# A nanobody interface on a Chloroflexota translation initiation factor

The target was a translation initiation factor from Chloroflexota, possibly a single domain of the protein. Its site comprised the end of a helix, the turn and strand that follow, a neighbouring helix, and a proline-rich N-terminal segment.

Target sequence: MPLPAPANPPSNGSGASVRVQRERKGRRGKTVSVITGVPGPEARRQDLLKQLKQKLGTGGALEGDNIVIQGDHRDRAVDLLNQMGYRAKAAGG

Starting nanobody (VHH) sequence: QVQLQESGGGLVQPGGSLRLSCAASGRNISTDNVSWFRQAPGKEREFVAVAGPNPAGTFYADSVQGRFTVSRDDAKNTVYLQMNSLKPEDTAVYYCAIFIKTPDSDGVRYWGQGTQVTVSS

Backbone model:
Amino acid sequence: MPLPAPANPPSNGSGASVRVQRERKGRRGKTVSVITGVPGPEARRQDLLKQLKQKLGTGGALEGDNIVIQGDHRDRAVDLLNQMGYRAKAAGG
Amino acid sequence: QVQLQESGGGLVQPGGSLRLSCAASGRNISTDNVSWFRQAPGKEREFVAVAGPNPAGTFYADSVQGRFTVSRDDAKNTVYLQMNSLKPEDTAVYYCAIFIKTPDSDGVRYWGQGTQVTVSS
């Protein structure tokens, strides 16, 4: 039995946008890319972190509910997240 | 107004192969990233692969790496998913999608209607 075509995510909290921003403060002048708003359990964020480290060729870690990727990868991370099915956008400057 | 239509699904034995097509109309997709997703019964939709306009933008989920290959035929405005060494775990409805980013919005994702792939002995 074929499944119906998928709908866009709902506009309520389950459809919240993922944000990616640059951050240098408290990083000894180094830039990191901070990903916030990834929905679901921590296990999903851990798996996503692993994938992003592999695809971006860099290190990273979870910091609370956020994913932190070494380096200035804001725009590429937004593209990868959207290609993987998240609703992601750049935040900050 | 972009429309995506998947085809090529079917029933296949474990170890078999299928090639899925994602044909687009209403937009030239030669410069778009086209993503493949799948959804098994009772599970959340999961990412499978991206066919980038350049090979450097092409990548796969770990679960299909080495077994699935994406390709493009820009003259036919079509992207393909070649699935080899199929396993029962690959059983799902397969969807293609494109994400169109505009300067004025968060972007819009367009989905195809899906094609069923069943891997069963």

Numbering is sequential along each chain and follows no antibody scheme. All structures and binding outcomes are computed predictions, untested by experiment. A script chose the mutations, all in the nanobody, and each mutant was built from and compared with the best design so far.

## The helix end and adjoining turn

The mutant combining S35T in CDR1 with F99P in CDR3 was predicted to bind much more weakly than the starting design. S35 had hydrogen-bonded to the backbone of target Q83, and F99 had rested against target N82; the mutant could not be placed reliably. Threonine's extra methyl may have crowded the site, or proline may have distorted CDR3.

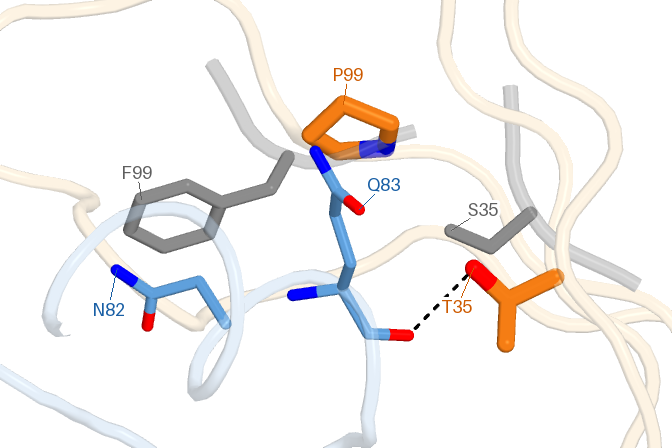
S35T and F99P beside target N82 and Q83, with old side chains in gray, new ones in orange and target residues in blue. Dashes in these pictures mark polar contacts in a single prediction; the text counts only contacts that most of the models share.

S35H, V50A, F59L and R109H together underperformed heavily in silico, and no dependable binding mode emerged. In CDR2, V50 had contacted target Q83, while F59 had covered target K55, L80 and M84. R109 in CDR3 had hydrogen-bonded to the backbone of target N82 and Y86. Smaller CDR2 side chains or a bulky ring at position 35 could each explain the loss.

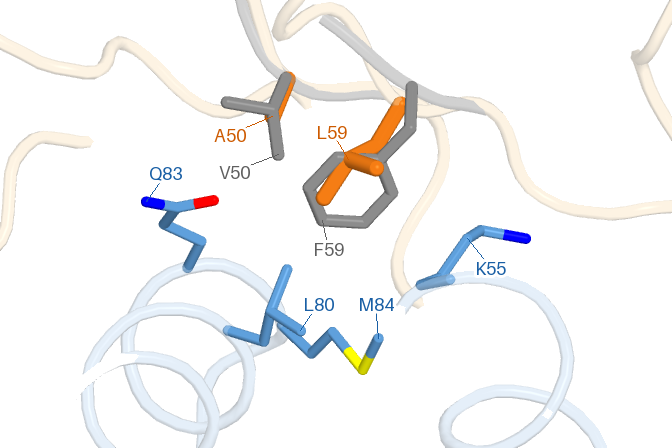
F59L and V50A, overlaid on the earlier design's pose, with target K55, L80, Q83 and M84.

With G57D in CDR2 and R109L, the nanobody was predicted to bind more weakly, and its orientation became uncertain. G57 had made no lasting contact. Leucine's side chain cannot form the hydrogen bonds that arginine's can, making position 109 a plausible cause, although it was not tested alone.

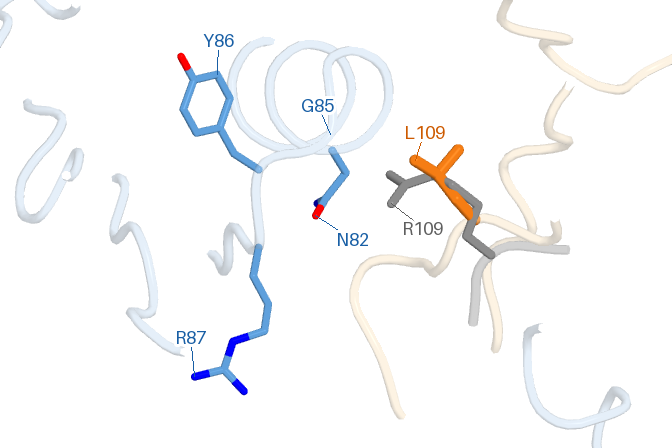
R109L beside target N82, G85, Y86 and R87.

Pairing V50T with R109H gave a mutant that outperformed the starting design in silico. H109 kept the hydrogen bond to the backbone of target N82 and lay against that residue, but gave up the bond to target Y86. T50 only grazed target Q83. In the framework, W111 moved from target P6 to P9, while R45 and Y95 lost their contacts with target P6 and P4, respectively. A compact hydrogen-bond donor may suit the exposed carbonyls at a helix end, though the gain belonged to the pair. This became the best design so far.

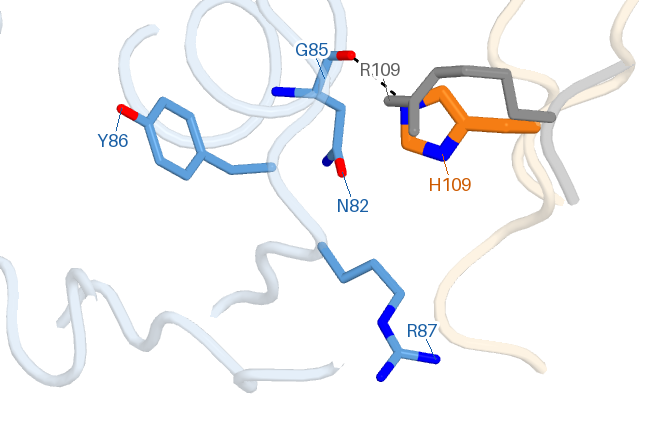
R109H beside target N82, G85, Y86 and R87.

## The helix face and its flanks

Predicted binding was far weaker for the mutant carrying N33R, T50A, A56L and F99Y, which had no well-defined position on the target. N33 in CDR1 had lain against target Q83, and A56 in CDR2 had brushed target K55. Three of the mutations added bulk, so crowding along the helix was one possible explanation.

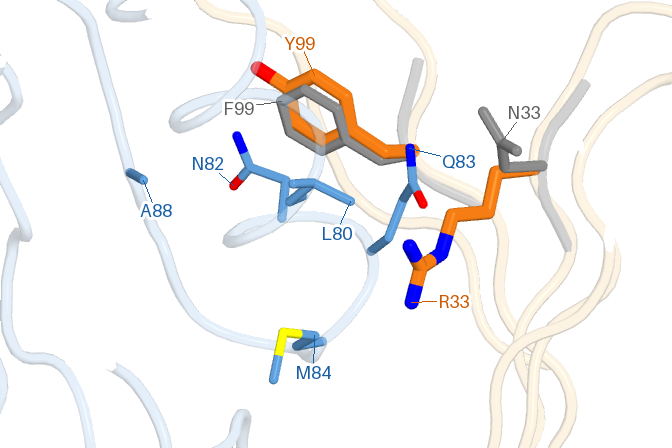
F99Y and N33R, overlaid on the earlier design's pose, with target L80, N82, Q83, M84 and A88.

The T50Q and G57W mutant also underperformed by a wide margin in silico. T50 had been in light contact with target Q83, and G57 had no stable partner; afterwards, the model could not settle on a complex. Glutamine may have been too long for the space, or tryptophan too large for the loop.

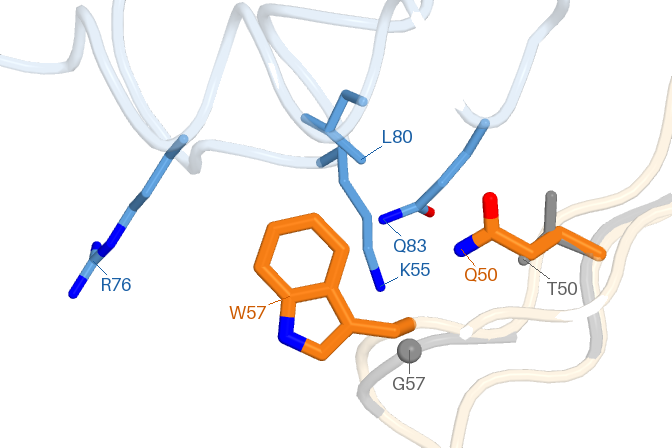
G57W and T50Q, overlaid on the earlier design's pose, with target K55, R76, L80 and Q83.

N33D, together with D106E in CDR3, was predicted to weaken binding and left the docking uncertain. D106 had formed a salt bridge with K89 on the target's strand. Glutamate preserved the charge but extended its reach, while aspartate replaced the neutral amide beside target Q83 with a charged group. Either change might have disturbed the fit.

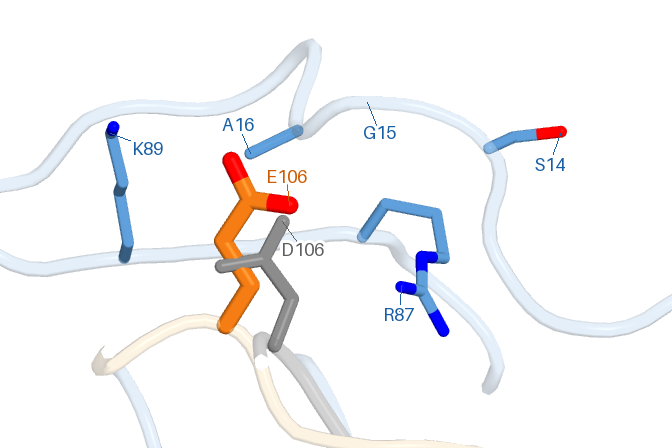
D106E with target S14, G15, A16, R87 and K89.

When N33Y accompanied D106E, the mutant was predicted to bind much more weakly than the best design so far, again without a credible pose. It differed from the preceding mutant only at position 33, suggesting that a large ring beside target Q83 was tolerated less well than aspartate.

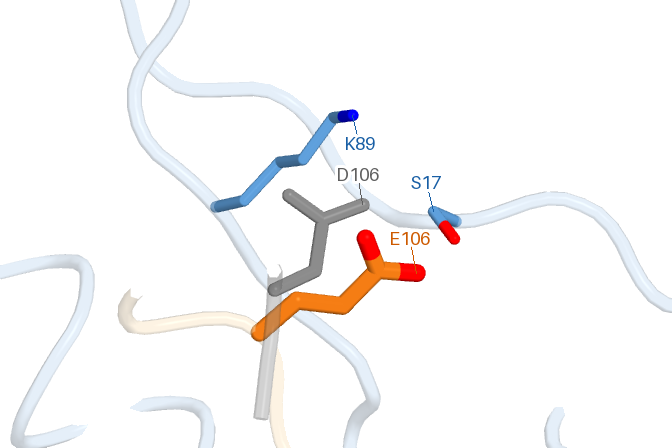
D106E with target S17 and K89.

A large in silico loss followed G57H and F99L. Position 57 had not engaged the target, whereas the ring of F99 had lain against target N82. Leucine lacks that flat face, and histidine restricts a backbone more than glycine does, but the mutant's uncertain placement left the cause open.

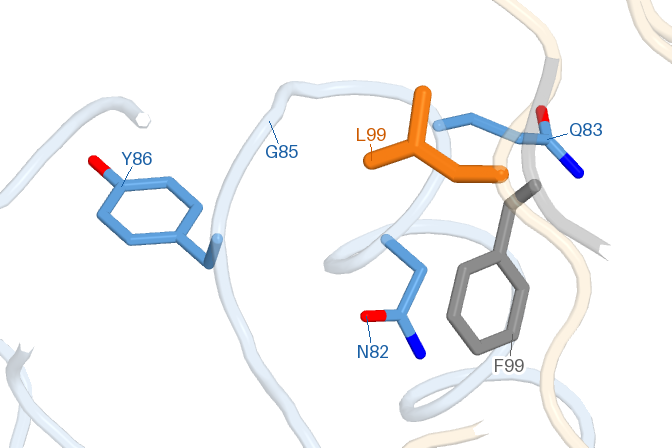
F99L, overlaid on the earlier design's pose, with target N82, Q83, G85 and Y86.

The mutant with N33I, T50P, T58P and F99L underperformed in silico. It docked in a shifted position, with I33 against target N82 and Q83, P50 against target Q83, and L99 against target N82 and R87. In CDR2, P58 lost threonine's light contact with target K55. Framework F47 reached target Q83, and D106 gained a hydrogen bond to target S17 and a salt bridge to target R19. However, H109 lost its bond to the target's N82 backbone, which the added contacts may not have offset.

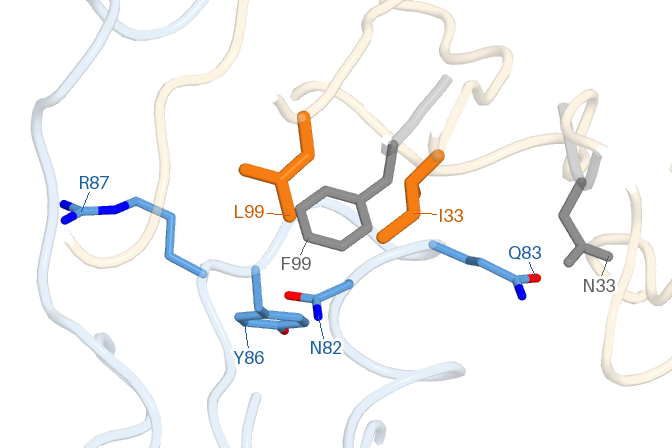
F99L and N33I beside target N82, Q83, Y86 and R87.

S35D with F99G was predicted to bind far more weakly, and no reliable complex was obtained. Glycine removed the side chain that had covered target N82. Aspartate, unlike serine, normally cannot donate a hydrogen bond, so it would be a poor partner for the backbone carbonyl of target Q83.

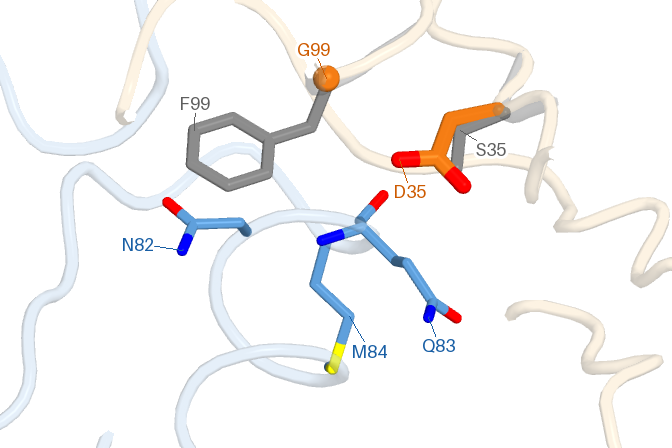
S35D and F99G, overlaid on the earlier design's pose, with target N82, Q83 and M84.

Combining T50Q with A56G caused marked underperformance in silico. The original side chains had only skimmed target Q83 and K55, respectively, yet the mutant had no secure pose. This second poor result with T50Q suggested limited room at position 50, although glycine could also have loosened CDR2.

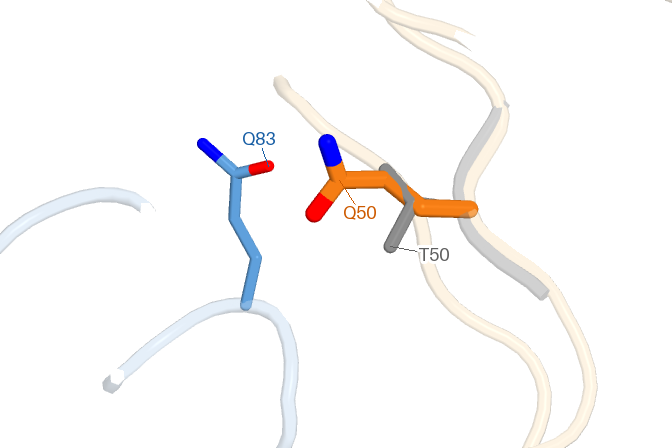
T50Q, overlaid on the earlier design's pose, with target Q83.

The F59Y and F99Y mutant was predicted to bind much more weakly, with no clear binding mode. Each mutation added only a hydroxyl. F59 had sat on the patch formed by target K55, L80 and M84, and F99 beside target N82, so at least one site may have lacked room or a partner for that polar group.

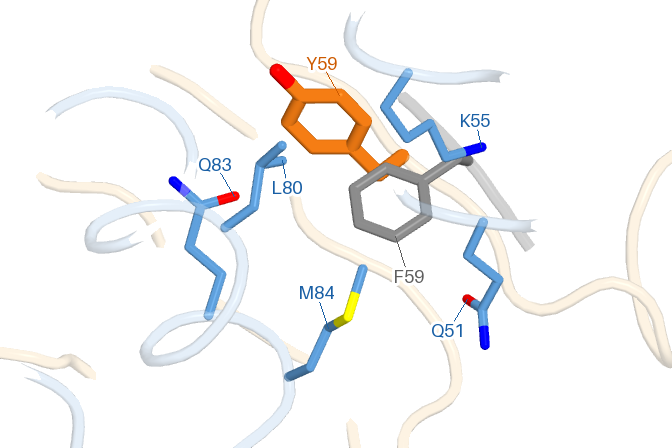
F59Y with target Q51, K55, L80, Q83 and M84.

## CDR2 and the neighbouring helix

G57D combined with T58S was predicted to bind more tightly. The nanobody shifted, and the backbone of D57 hydrogen-bonded to target K55, which S58 touched lightly, as threonine had. W111 also gained contact with target P10. An acidic residue near lysine may be favorable, but the new bond used the main chain, so a change in loop shape was equally plausible. G57D had earlier fared poorly alongside R109L, indicating that the surrounding sequence mattered. Both mutations entered the best design so far.

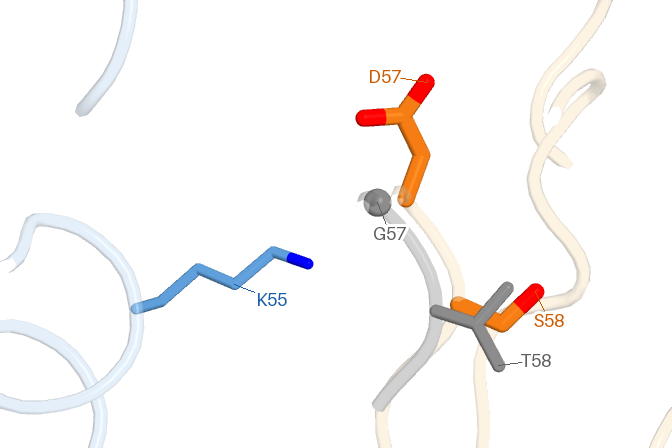
G57D and T58S beside target K55.

## CDR3 and the target's strand

G52A in CDR2, with S105R, V108W and Y110Q in CDR3, outperformed the best design so far in silico. None of these positions held a persistent contact before or after mutation. Elsewhere, nanobody K101 gained a salt bridge with target D79, and a backbone hydrogen bond from A56 to target K55 was lost. The benefit may have arisen indirectly through loop conformation. All four mutations were carried forward.

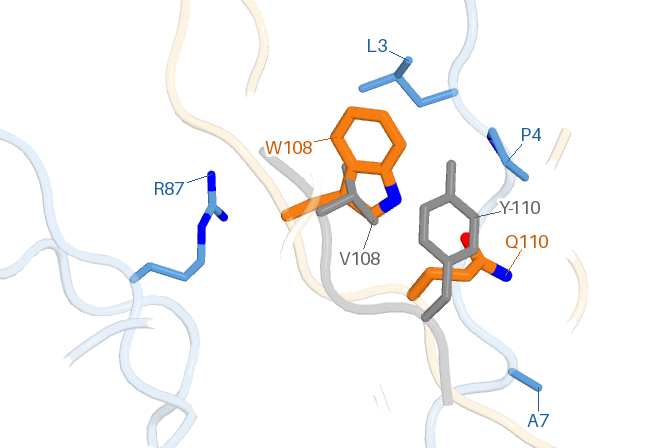
V108W and Y110Q with target L3, P4, A7 and R87.

The S35H and D106Y mutant was predicted to bind far more weakly and could not be docked with confidence. Histidine put a ring where a small hydroxyl had bonded to the backbone of target Q83, and tyrosine removed the charge that had paired with target K89.

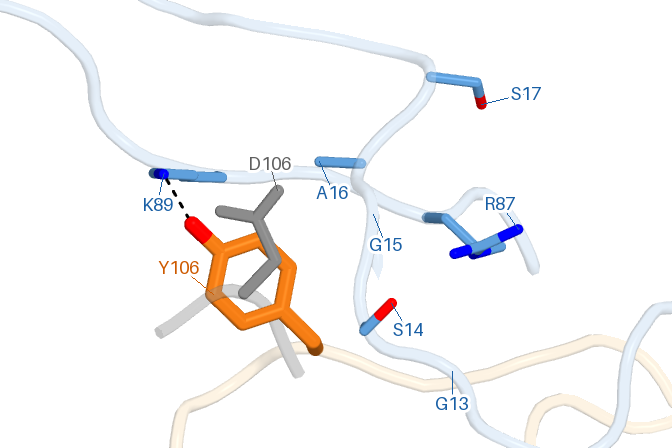
D106Y with target G13, S14, G15, A16, S17, R87 and K89.

S35E with D106M likewise underperformed severely in silico, leaving the pose unresolved. Glutamate was a long, charged substitute for the serine at target Q83, and neutral methionine could not form the salt bridge to target K89. The two effects could not be separated.

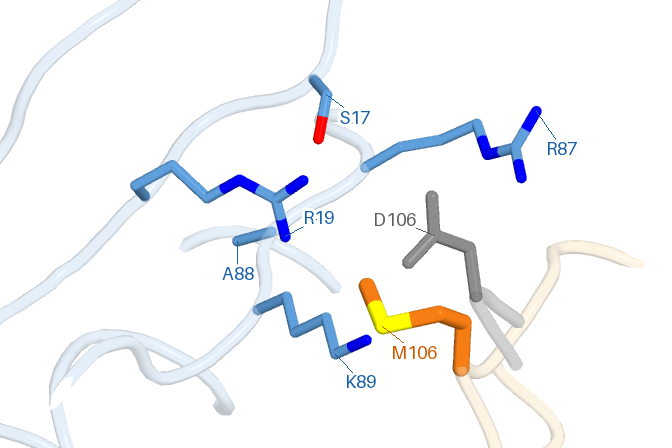
D106M, overlaid on the earlier design's pose, with target S17, R19, R87, A88 and K89.

Tighter binding was predicted for T102G with Q110R, both in CDR3. Neither position contacted the target steadily, before or after. However, R105 now lay against target A90 and hydrogen-bonded to its backbone, despite approaching the like charge of target R74. The salt bridges from K101 to target D79 and from D106 to target K89 were lost. Glycine may have let the loop rearrange along the strand, but its contribution was not isolated. Both mutations were kept.

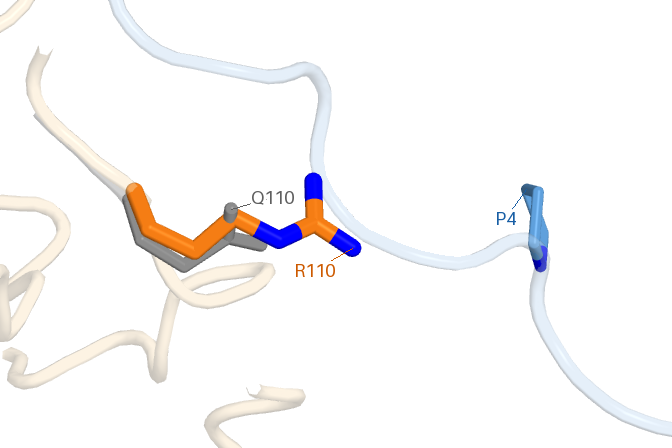
Q110R with target P4.

## The complete interface

The T102G and Q110R mutant was the best design overall. It was predicted to bind much more tightly than the starting nanobody, with a confidently modelled interface. Relative to the start, it carried V50T, G52A, G57D, T58S, T102G, S105R, V108W, R109H and Y110R.

Final nanobody sequence: QVQLQESGGGLVQPGGSLRLSCAASGRNISTDNVSWFRQAPGKEREFVATAAPNPADSFYADSVQGRFTVSRDDAKNTVYLQMNSLKPEDTAVYYCAIFIKGPDRDGWHRWGQGTQVTVSS

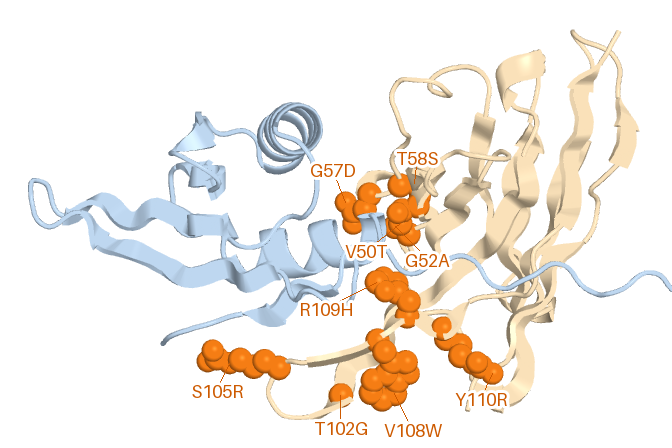
The whole final complex, with the target in pale blue, the nanobody in pale orange and side chains that differ from the start as orange spheres.

The predictions favored a binder centred on the target's helix end, N82 to G85. Small, neutral polar side chains at nanobody positions 33, 35 and 50 met target Q83, with S35 bonding to its backbone. Phenylalanines at 37, 47 and 59 surrounded target M84, while F99 and the hydrogen-bonding H109 engaged target N82.

Around this core, the models favored acidic residues facing basic ones: nanobody E44, D62 and D106 paired with target R44, K50 and R87, respectively. R105 bonded to the backbone of target A90 and G92, and the backbone of G107 bonded to target R87. Framework R45 and W111 held the target's N-terminal segment from P9 to N12.

Because mutations always came in groups, the cautions for individual positions remain inferences. The predictions argued against replacing S35, F59, F99 or D106, even conservatively, against bulky residues at 33 or 50, and against a purely hydrophobic side chain at 109. They favored preserving the core and its backbone hydrogen bonds while varying the loop positions around it.